Biochemist: The target is an ABM domain-containing protein: MINIVAKITPNAALFTECKGRLQQMLQPTLAEPGCIRFELYEDLDQQCLFLIEKFASQAALDEHYQQPYVKEVFAFYESALALPVEINKLHMI

The starting binder is a nanobody: QVQLQESGGGLVQPGGSLRLSCAASGFVSSIQLLYWVRQAPEKGLEWVSTISKDGSTAYYKDSVKGRFTVSRDNAKNTLYLQMNSLKPEDAAQYYCAAWALRNNRLNPYRGQGTQVTVSS

Modelled complex:
């Protein structure tokens, strides 16, 4: 089980577009056999987005990263982020 | 850090072929994503193709599917793009792109690019 909290901090002018692109990624990601949890949240005070993710294995996460719809989001990120994507791999206690 | 170096671009006629290469060096083990993008004049970056870490599964943008073949040689840390049946709309600066994870931060890397020109 791989648990991830990702923090995405887009440029303020691109926040709404970034949110829309991440929203479009939700359904195809949830359809992946190895995806257990994939939820998008926003923090309007800080203008950032959070993804709460759970994948069955490292192989399932690797497969997710190879999907075309994920690659399109990462291509957008290259010019749209104010800060690097923060990736926190977590263990349930 | 990660360094990426593209090569293989050039001028071809419609229907022609080119093979692009991308050599990755530096902290290559930290790479989570490695793929091809392109940028035509006055357009943003467009994802073109990617391949799984073990090279077994390839993905393509619909407009290039059946004409382009992506592959990788993990012993050389090199990504390839074989481009056949090239069309004028394929003309662009082609980049190898990577995202590498270090200190819980996923950072982008991109090479200088290689120009593909298709002229009638």
């Amino acid at each position: 089980m791989i648990n991830i909290v990702a923090k995405i901090t887009p440029n303020a002018a691109l926040f709404t577009e970034c949110k829309g692109r991440l929203q479009q990624m939700l359904q195809p990601t949830l359809a992946e056999p190895g995806c257990i949890r994939f939820e998008l949240y926003e923090d309007l005070d800080q203008q950032c987005l959070f993804l709460i993710e759970k994948f069955a294995s490292q192989a399932a996460l690797d497969e997710h990263y190879q999907q075309p719809y994920v690659k399109e989001v990462f291509a957008f990120y290259e010019s749209a982020l104010a800060l690097p994507v923060e990736i926190n791999k977590l263990h349930m206690i | 850090q990660v360094q990426l170096q593209e090569s293989g671009g050039g001028l071809v006629q419609p229907g022609g072929s080119l093979r692009l290469s991308c050599a990755a060096s530096g902290f290559v083990s930290s790479i989570q994503l490695l793929y091809w993008v392109r940028q035509a004049p006055e357009k943003g970056l467009e994802w073109v193709s990617t391949i799984s870490k073990d090279g077994s599964t390839a993905y393509y943008k619909d407009s290039v599917k059946g004409r382009f073949t992506v592959s990788r040689d993990n012993a050389k840390n090199t990504l390839y793009l074989q481009m056949n049946s090239l069309k004028p709309e394929d003309a662009a600066q082609y980049y190898c792109a990577a995202w590498a994870l270090r200190n819980n931060r996923l950072n982008p890397y991109r090479g200088q690019g290689t120009q593909v020109t298709v002229s009638s």

Where do they meet, numbering each chain sequentially?

Structural biologist: All structures and binding effects here are computed, not measured. The nanobody covers a largely helical stretch of the target, including K71, F74 and E78, while its CDR3 loop pairs backbone to backbone with a target strand at V85 and I87.

Biochemist: Binder P108, in CDR3, only grazes target E78. Does P108->E favour binding or disfavour it?

Structural biologist: It strongly disfavours predicted binding. No reliable pose emerges, though repulsion between the new glutamate and target E78 is a plausible cause.

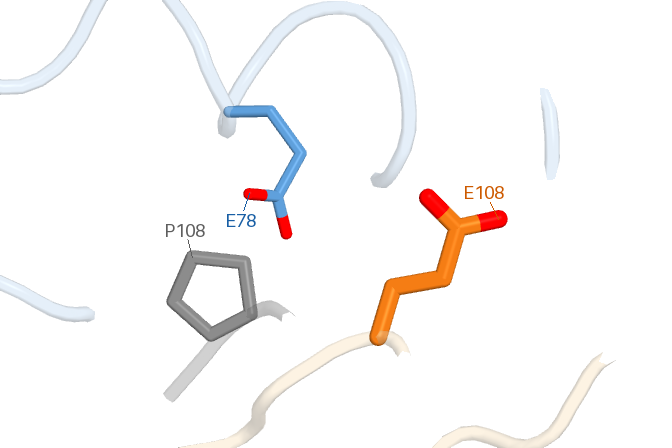
P108->E beside target E78, with the old side chain gray, the new one orange and the target blue. Here and below, any dashes link polar atoms that lie close in one sampled model; the text goes by what most predictions agree on, which may be fewer bonds.

Biochemist: Could P108->A, at that same spot, boost affinity?

Structural biologist: No, predicted binding drops, again without a dependable pose. Alanine is uncharged, so the two swaps together suggest that proline's rigidity helps shape the loop.

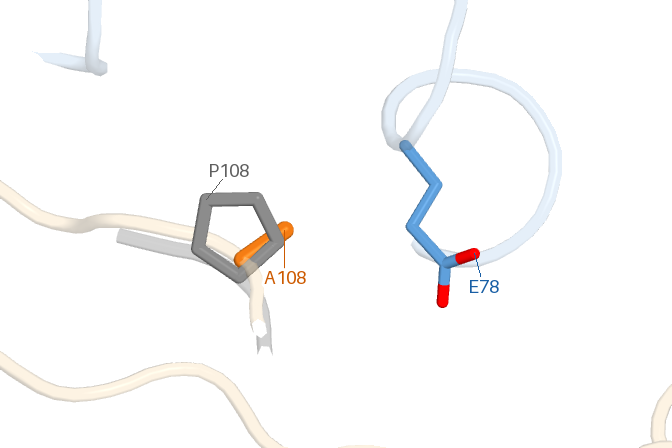
P108->A beside target E78.

Biochemist: Binder S52, in CDR2, brushes target Q66. True or false: S52->K strengthens binding.

Structural biologist: False; predicted binding is essentially unchanged. The lysine lies against target Q66 and forms a salt bridge with target E63, but binder K53 loses its packing and salt bridge with target D62. Gain and loss may cancel, and the swap is not kept.

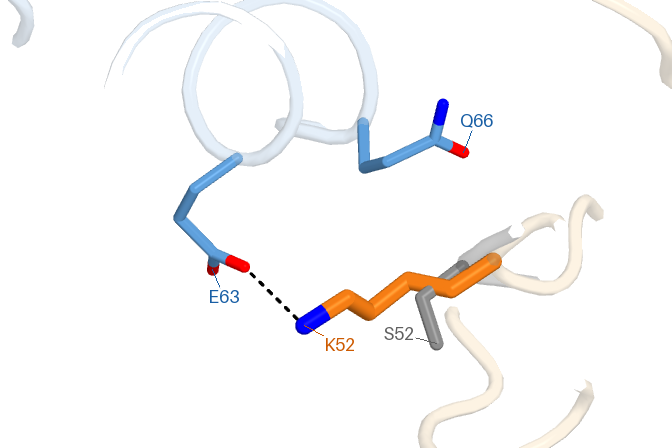
S52->K with target E63 and Q66.

Biochemist: Binder L33, in CDR1, nestles against target Y65, K71 and F74. Does L33->K favour binding or disfavour it?

Structural biologist: It disfavours binding in the prediction, and the pose becomes uncertain. A charge probably fits poorly between two aromatic rings and another lysine.

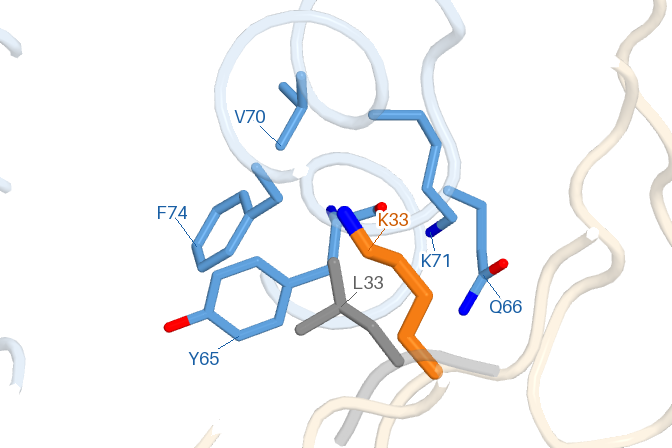
L33->K laid onto the earlier design's pose, with target Y65, Q66, V70, K71 and F74.

Biochemist: Back at binder S52, on the fringe of target Q66, could S52->N boost affinity?

Structural biologist: Yes, predicted binding improves, so this variant becomes the parent, the design that further swaps build on. Asparagine still only skims target Q66, so the contacts don't explain the gain.

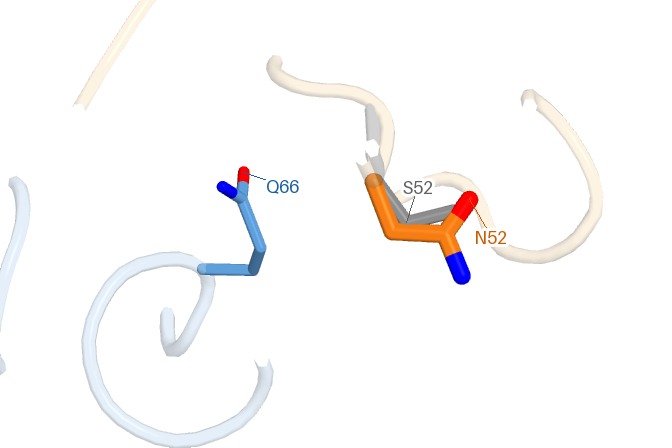
S52->N beside target Q66.

Biochemist: In this parent, T50 of CDR2 hydrogen-bonds to target Q66 and rests against target K71. True or false: T50->W strengthens binding.

Structural biologist: False; predicted binding gets far weaker, and the binder cannot be placed reliably. There is probably no room for tryptophan where the small threonine sits.

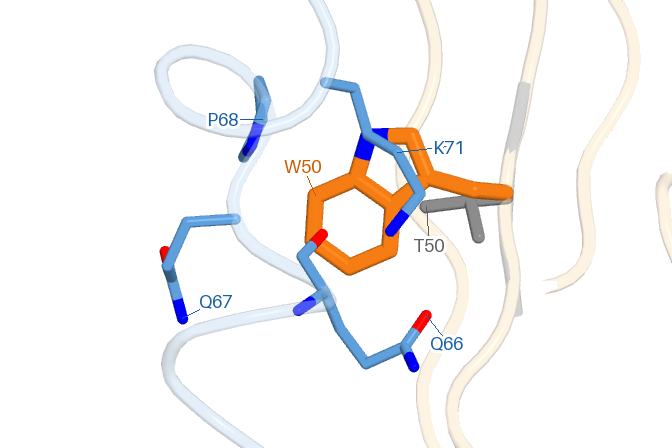
T50->W laid onto the earlier design's pose, with target Q66, Q67, P68 and K71.

Biochemist: Binder L34, in CDR1, hardly reaches target K71. Does L34->Y favour binding or disfavour it?

Structural biologist: It favours predicted binding, and the parent now carries L34->Y/S52->N. The tyrosine makes no consistent contact with the target, so the effect may be indirect, perhaps through steadying its binder neighbours L33 and Y35.

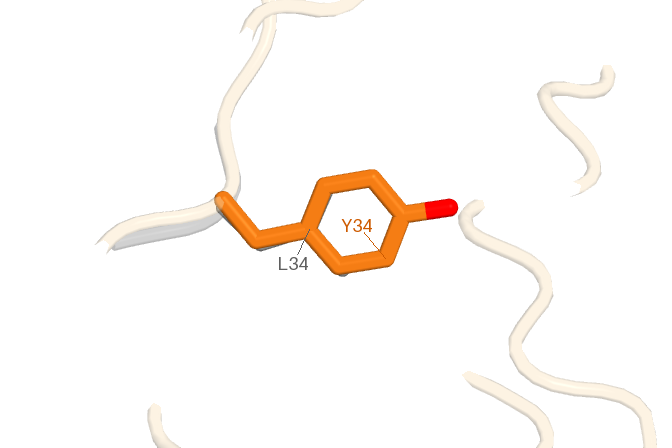
L34->Y, with no target residue near enough to draw.

Biochemist: Binder N52 now leans on target Q66. Could N52->Q boost affinity?

Structural biologist: No, it is expected to reduce binding. Glutamine keeps that contact, so the cause is unclear, although its extra carbon may place the amide less well.

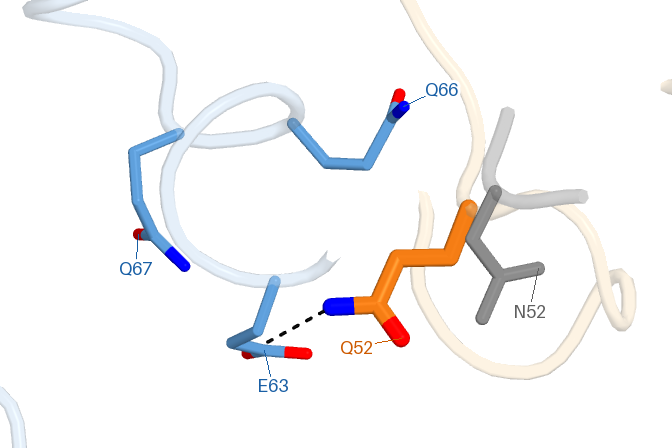
N52->Q with target E63, Q66 and Q67.

Biochemist: Binder N104, in CDR3, shares a backbone hydrogen bond with target I87. True or false: N104->H strengthens binding.

Structural biologist: False; computed binding stays about level, and N104 remains. Histidine keeps that bond and adds another to the backbone of target I87. Elsewhere, binder Y59 gains a hydrogen bond to target Q67, while binder Y35 loses one to target E78. Pairing through the backbone may make this side chain less important.

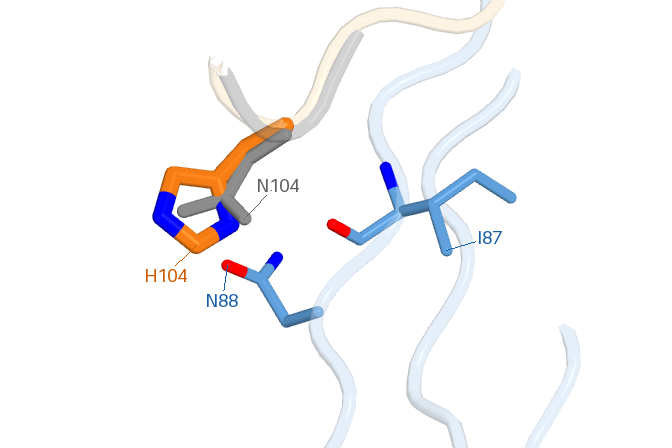
N104->H with target I87 and N88.

Biochemist: Binder L101, also in CDR3, packs against target I87. Does L101->V favour binding or disfavour it?

Structural biologist: It disfavours modelled binding. Valine still meets target I87, but being shorter, it may cover that hydrophobic side chain less fully.

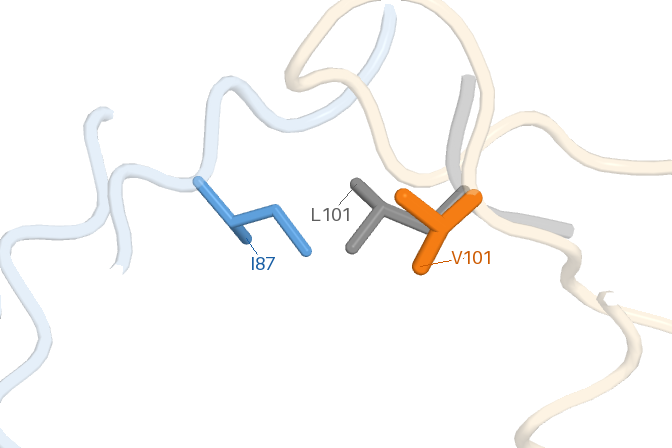
L101->V beside target I87.

Biochemist: Binder A97, at the base of CDR3, has only a glancing contact with target E78. Could A97->R boost affinity?

Structural biologist: No, predicted binding stays level, so the parent stands. Arginine packs against target E78 and forms a salt bridge with it, but binder Y35 loses its hydrogen bond there, perhaps an even trade. Binder Y59 and N104 also gain hydrogen bonds to target Q67 and N88 respectively, and binder T50 replaces N52 against target Q66.

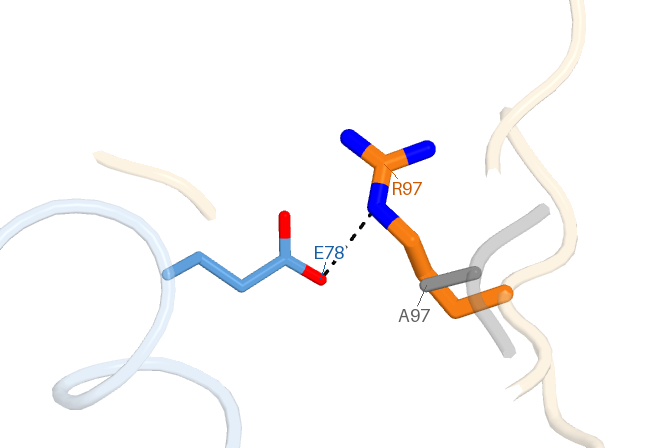
A97->R beside target E78.

Biochemist: Binder N107, in CDR3, sits against target P84. True or false: N107->F strengthens binding.

Structural biologist: False; predicted binding gets much weaker. Phenylalanine still touches target P84, so the contacts offer no explanation. A bulky ring might disturb the shape of the binder's loop.

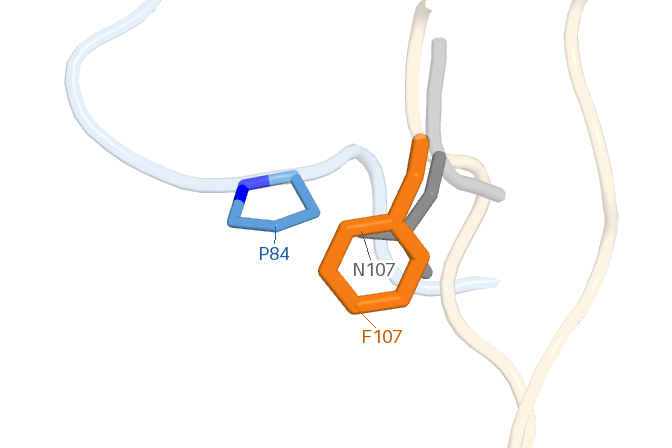
N107->F beside target P84.

Biochemist: Binder R105, in CDR3, lies along target P84 and E86 and makes a salt bridge with the latter. Does R105->L favour binding or disfavour it?

Structural biologist: It favours predicted binding, and the parent becomes L34->Y/S52->N/R105->L. Leucine gives up the salt bridge but packs against both residues. Packing may be what counts here, since an exposed salt bridge competes with water and often contributes little.

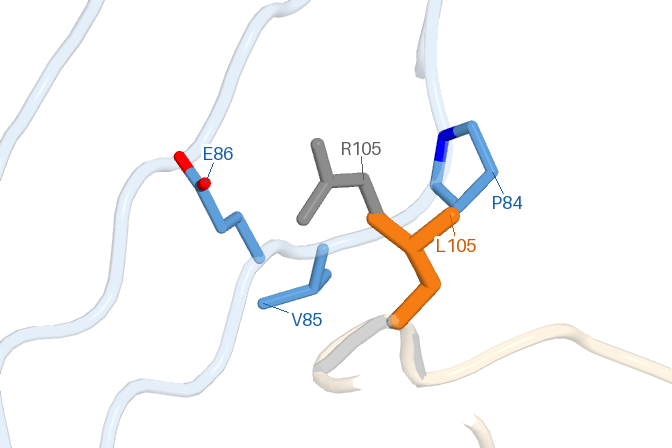
R105->L with target P84, V85 and E86.

Biochemist: Binder N52 still rests on target Q66. Could N52->Q boost affinity in this new parent?

Structural biologist: No, computed binding falls again, even though glutamine keeps that contact and adds a hydrogen bond to target E63. The shorter amide seems to fit better, for reasons the contacts don't reveal.

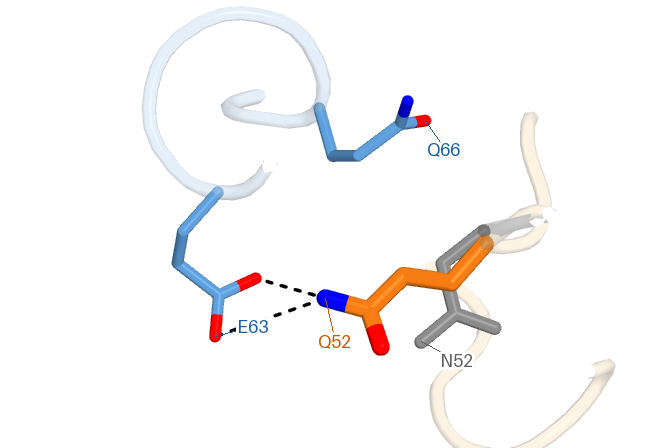
N52->Q with target E63 and Q66.

Biochemist: Binder W99, in CDR3, presses against target F74, Y77 and E78. True or false: W99->R strengthens binding.

Structural biologist: False; predicted binding is far weaker, with no trustworthy pose. Arginine could in principle pair with target E78, but it probably cannot replace tryptophan's broad ring against the two aromatics.

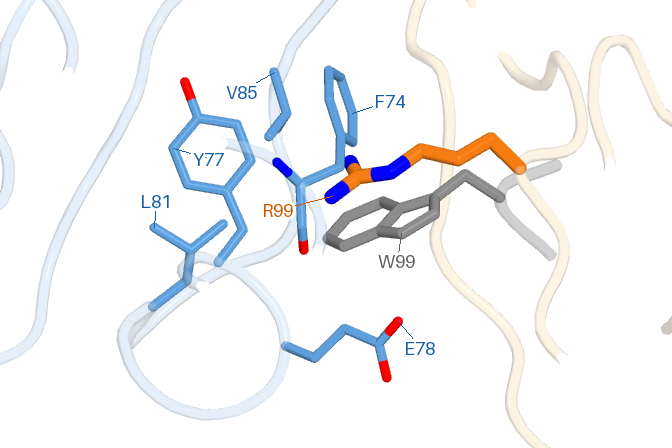
W99->R laid onto the earlier design's pose, with target F74, Y77, E78, L81 and V85.

Biochemist: Binder T50 now packs against target K71 alone. Does T50->E favour binding or disfavour it?

Structural biologist: It strongly disfavours modelled binding. Glutamate keeps the packing and forms a salt bridge with target K71, and binder P108 and R110 settle against target E78. However, binder Y35 loses its hydrogen bond to target E78, and binder Y59 comes off target P68. As with tryptophan, a larger side chain may unsettle the fit, and burying a charge could add to the cost.

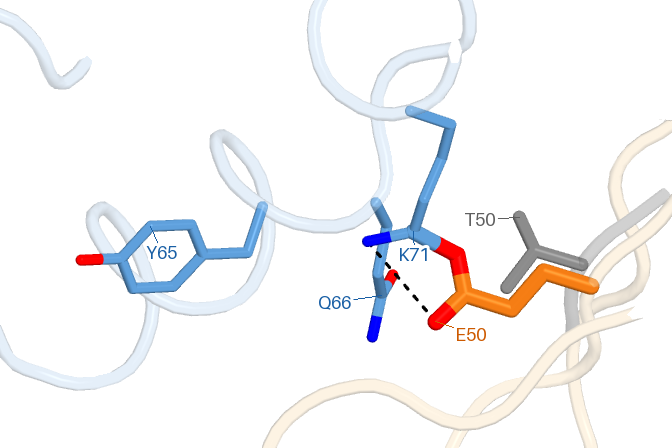
T50->E with target Y65, Q66 and K71.

Biochemist: Binder N107 still contacts target P84. Could N107->F boost affinity with binder L105 now nearby?

Structural biologist: No, it reduces predicted binding here too. The contact with target P84 persists, while binder Y35 loses its hydrogen bond to target E78. That bond also disappears in variants that come out level, so a poor fit for the ring seems the likelier cause.

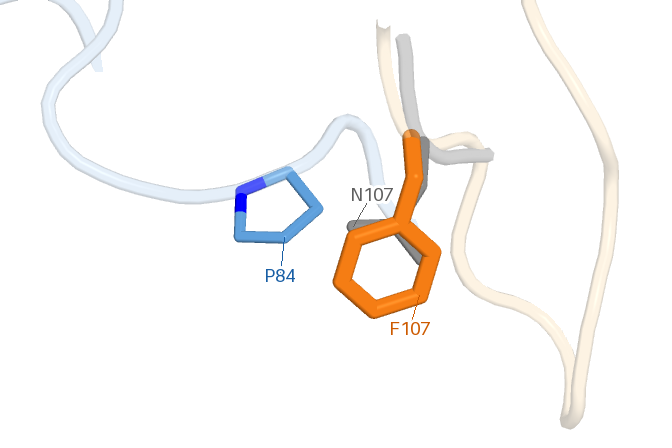
N107->F next to target P84.

Biochemist: Take binder N52 again, against target Q66. True or false: N52->L strengthens binding.

Structural biologist: False; predicted binding drops sharply. Leucine still meets target Q66, but binder Y59 loses its hydrogen bond to target E63. Leucine is close to asparagine in shape, which suggests that polarity matters on this patch.

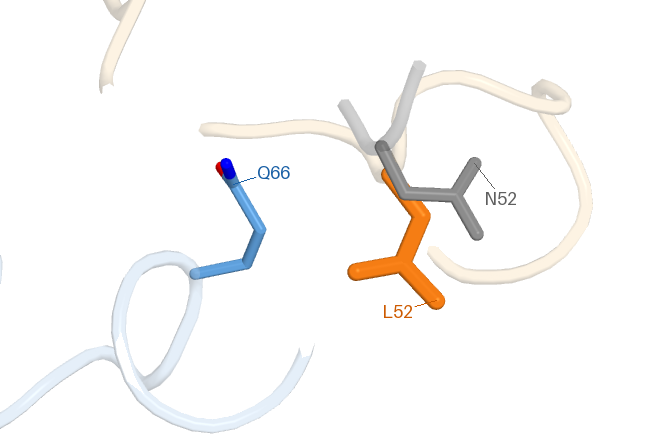
N52->L beside target Q66.

Biochemist: Which design comes out best overall?

Structural biologist: The one carrying L34->Y/S52->N/R105->L, which has a confidently modelled interface and is predicted to bind far better than the start: QVQLQESGGGLVQPGGSLRLSCAASGFVSSIQLYYWVRQAPEKGLEWVSTINKDGSTAYYKDSVKGRFTVSRDNAKNTLYLQMNSLKPEDAAQYYCAAWALRNNLLNPYRGQGTQVTVSS

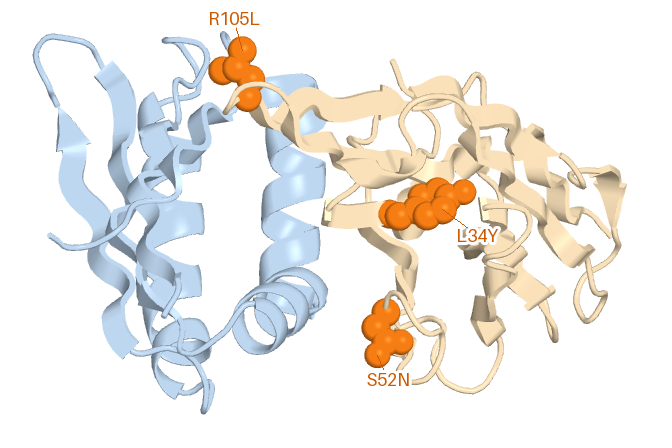
The final complex, with the target pale blue, the binder pale orange and the side chains that differ from the start as orange spheres.

Biochemist: So what does this target want from a binder?

Structural biologist: On the helical surface, the predictions favour hydrophobic packing around target F74, supplied by binder L33 and W99, and a small residue like binder T50 against target K71. Around those, binder W47 covers target P68, K71 and E72. Binder Y35 and R110 make polar contacts with target E78, as binder Y59 and K61 do with target E63 and E72 respectively, though no swap tests these supporting residues.

Along the target strand, binder N104 and L106 pair with the backbone, and the predictions favour leucine at binder positions 101 and 105. Elsewhere in the binder, they prefer compact, polar asparagine at 52 and 107, along with Y34 and P108, which may help hold the loops in shape.

They argue against positive charge at binder positions 33 and 99, larger side chains at 50 and 107, glutamine or leucine at 52, shortening L101 and replacing P108. They also give little reason to chase salt bridges, since none of the swaps that forms one improves predicted binding, while the swap that gives one up at binder position 105 does.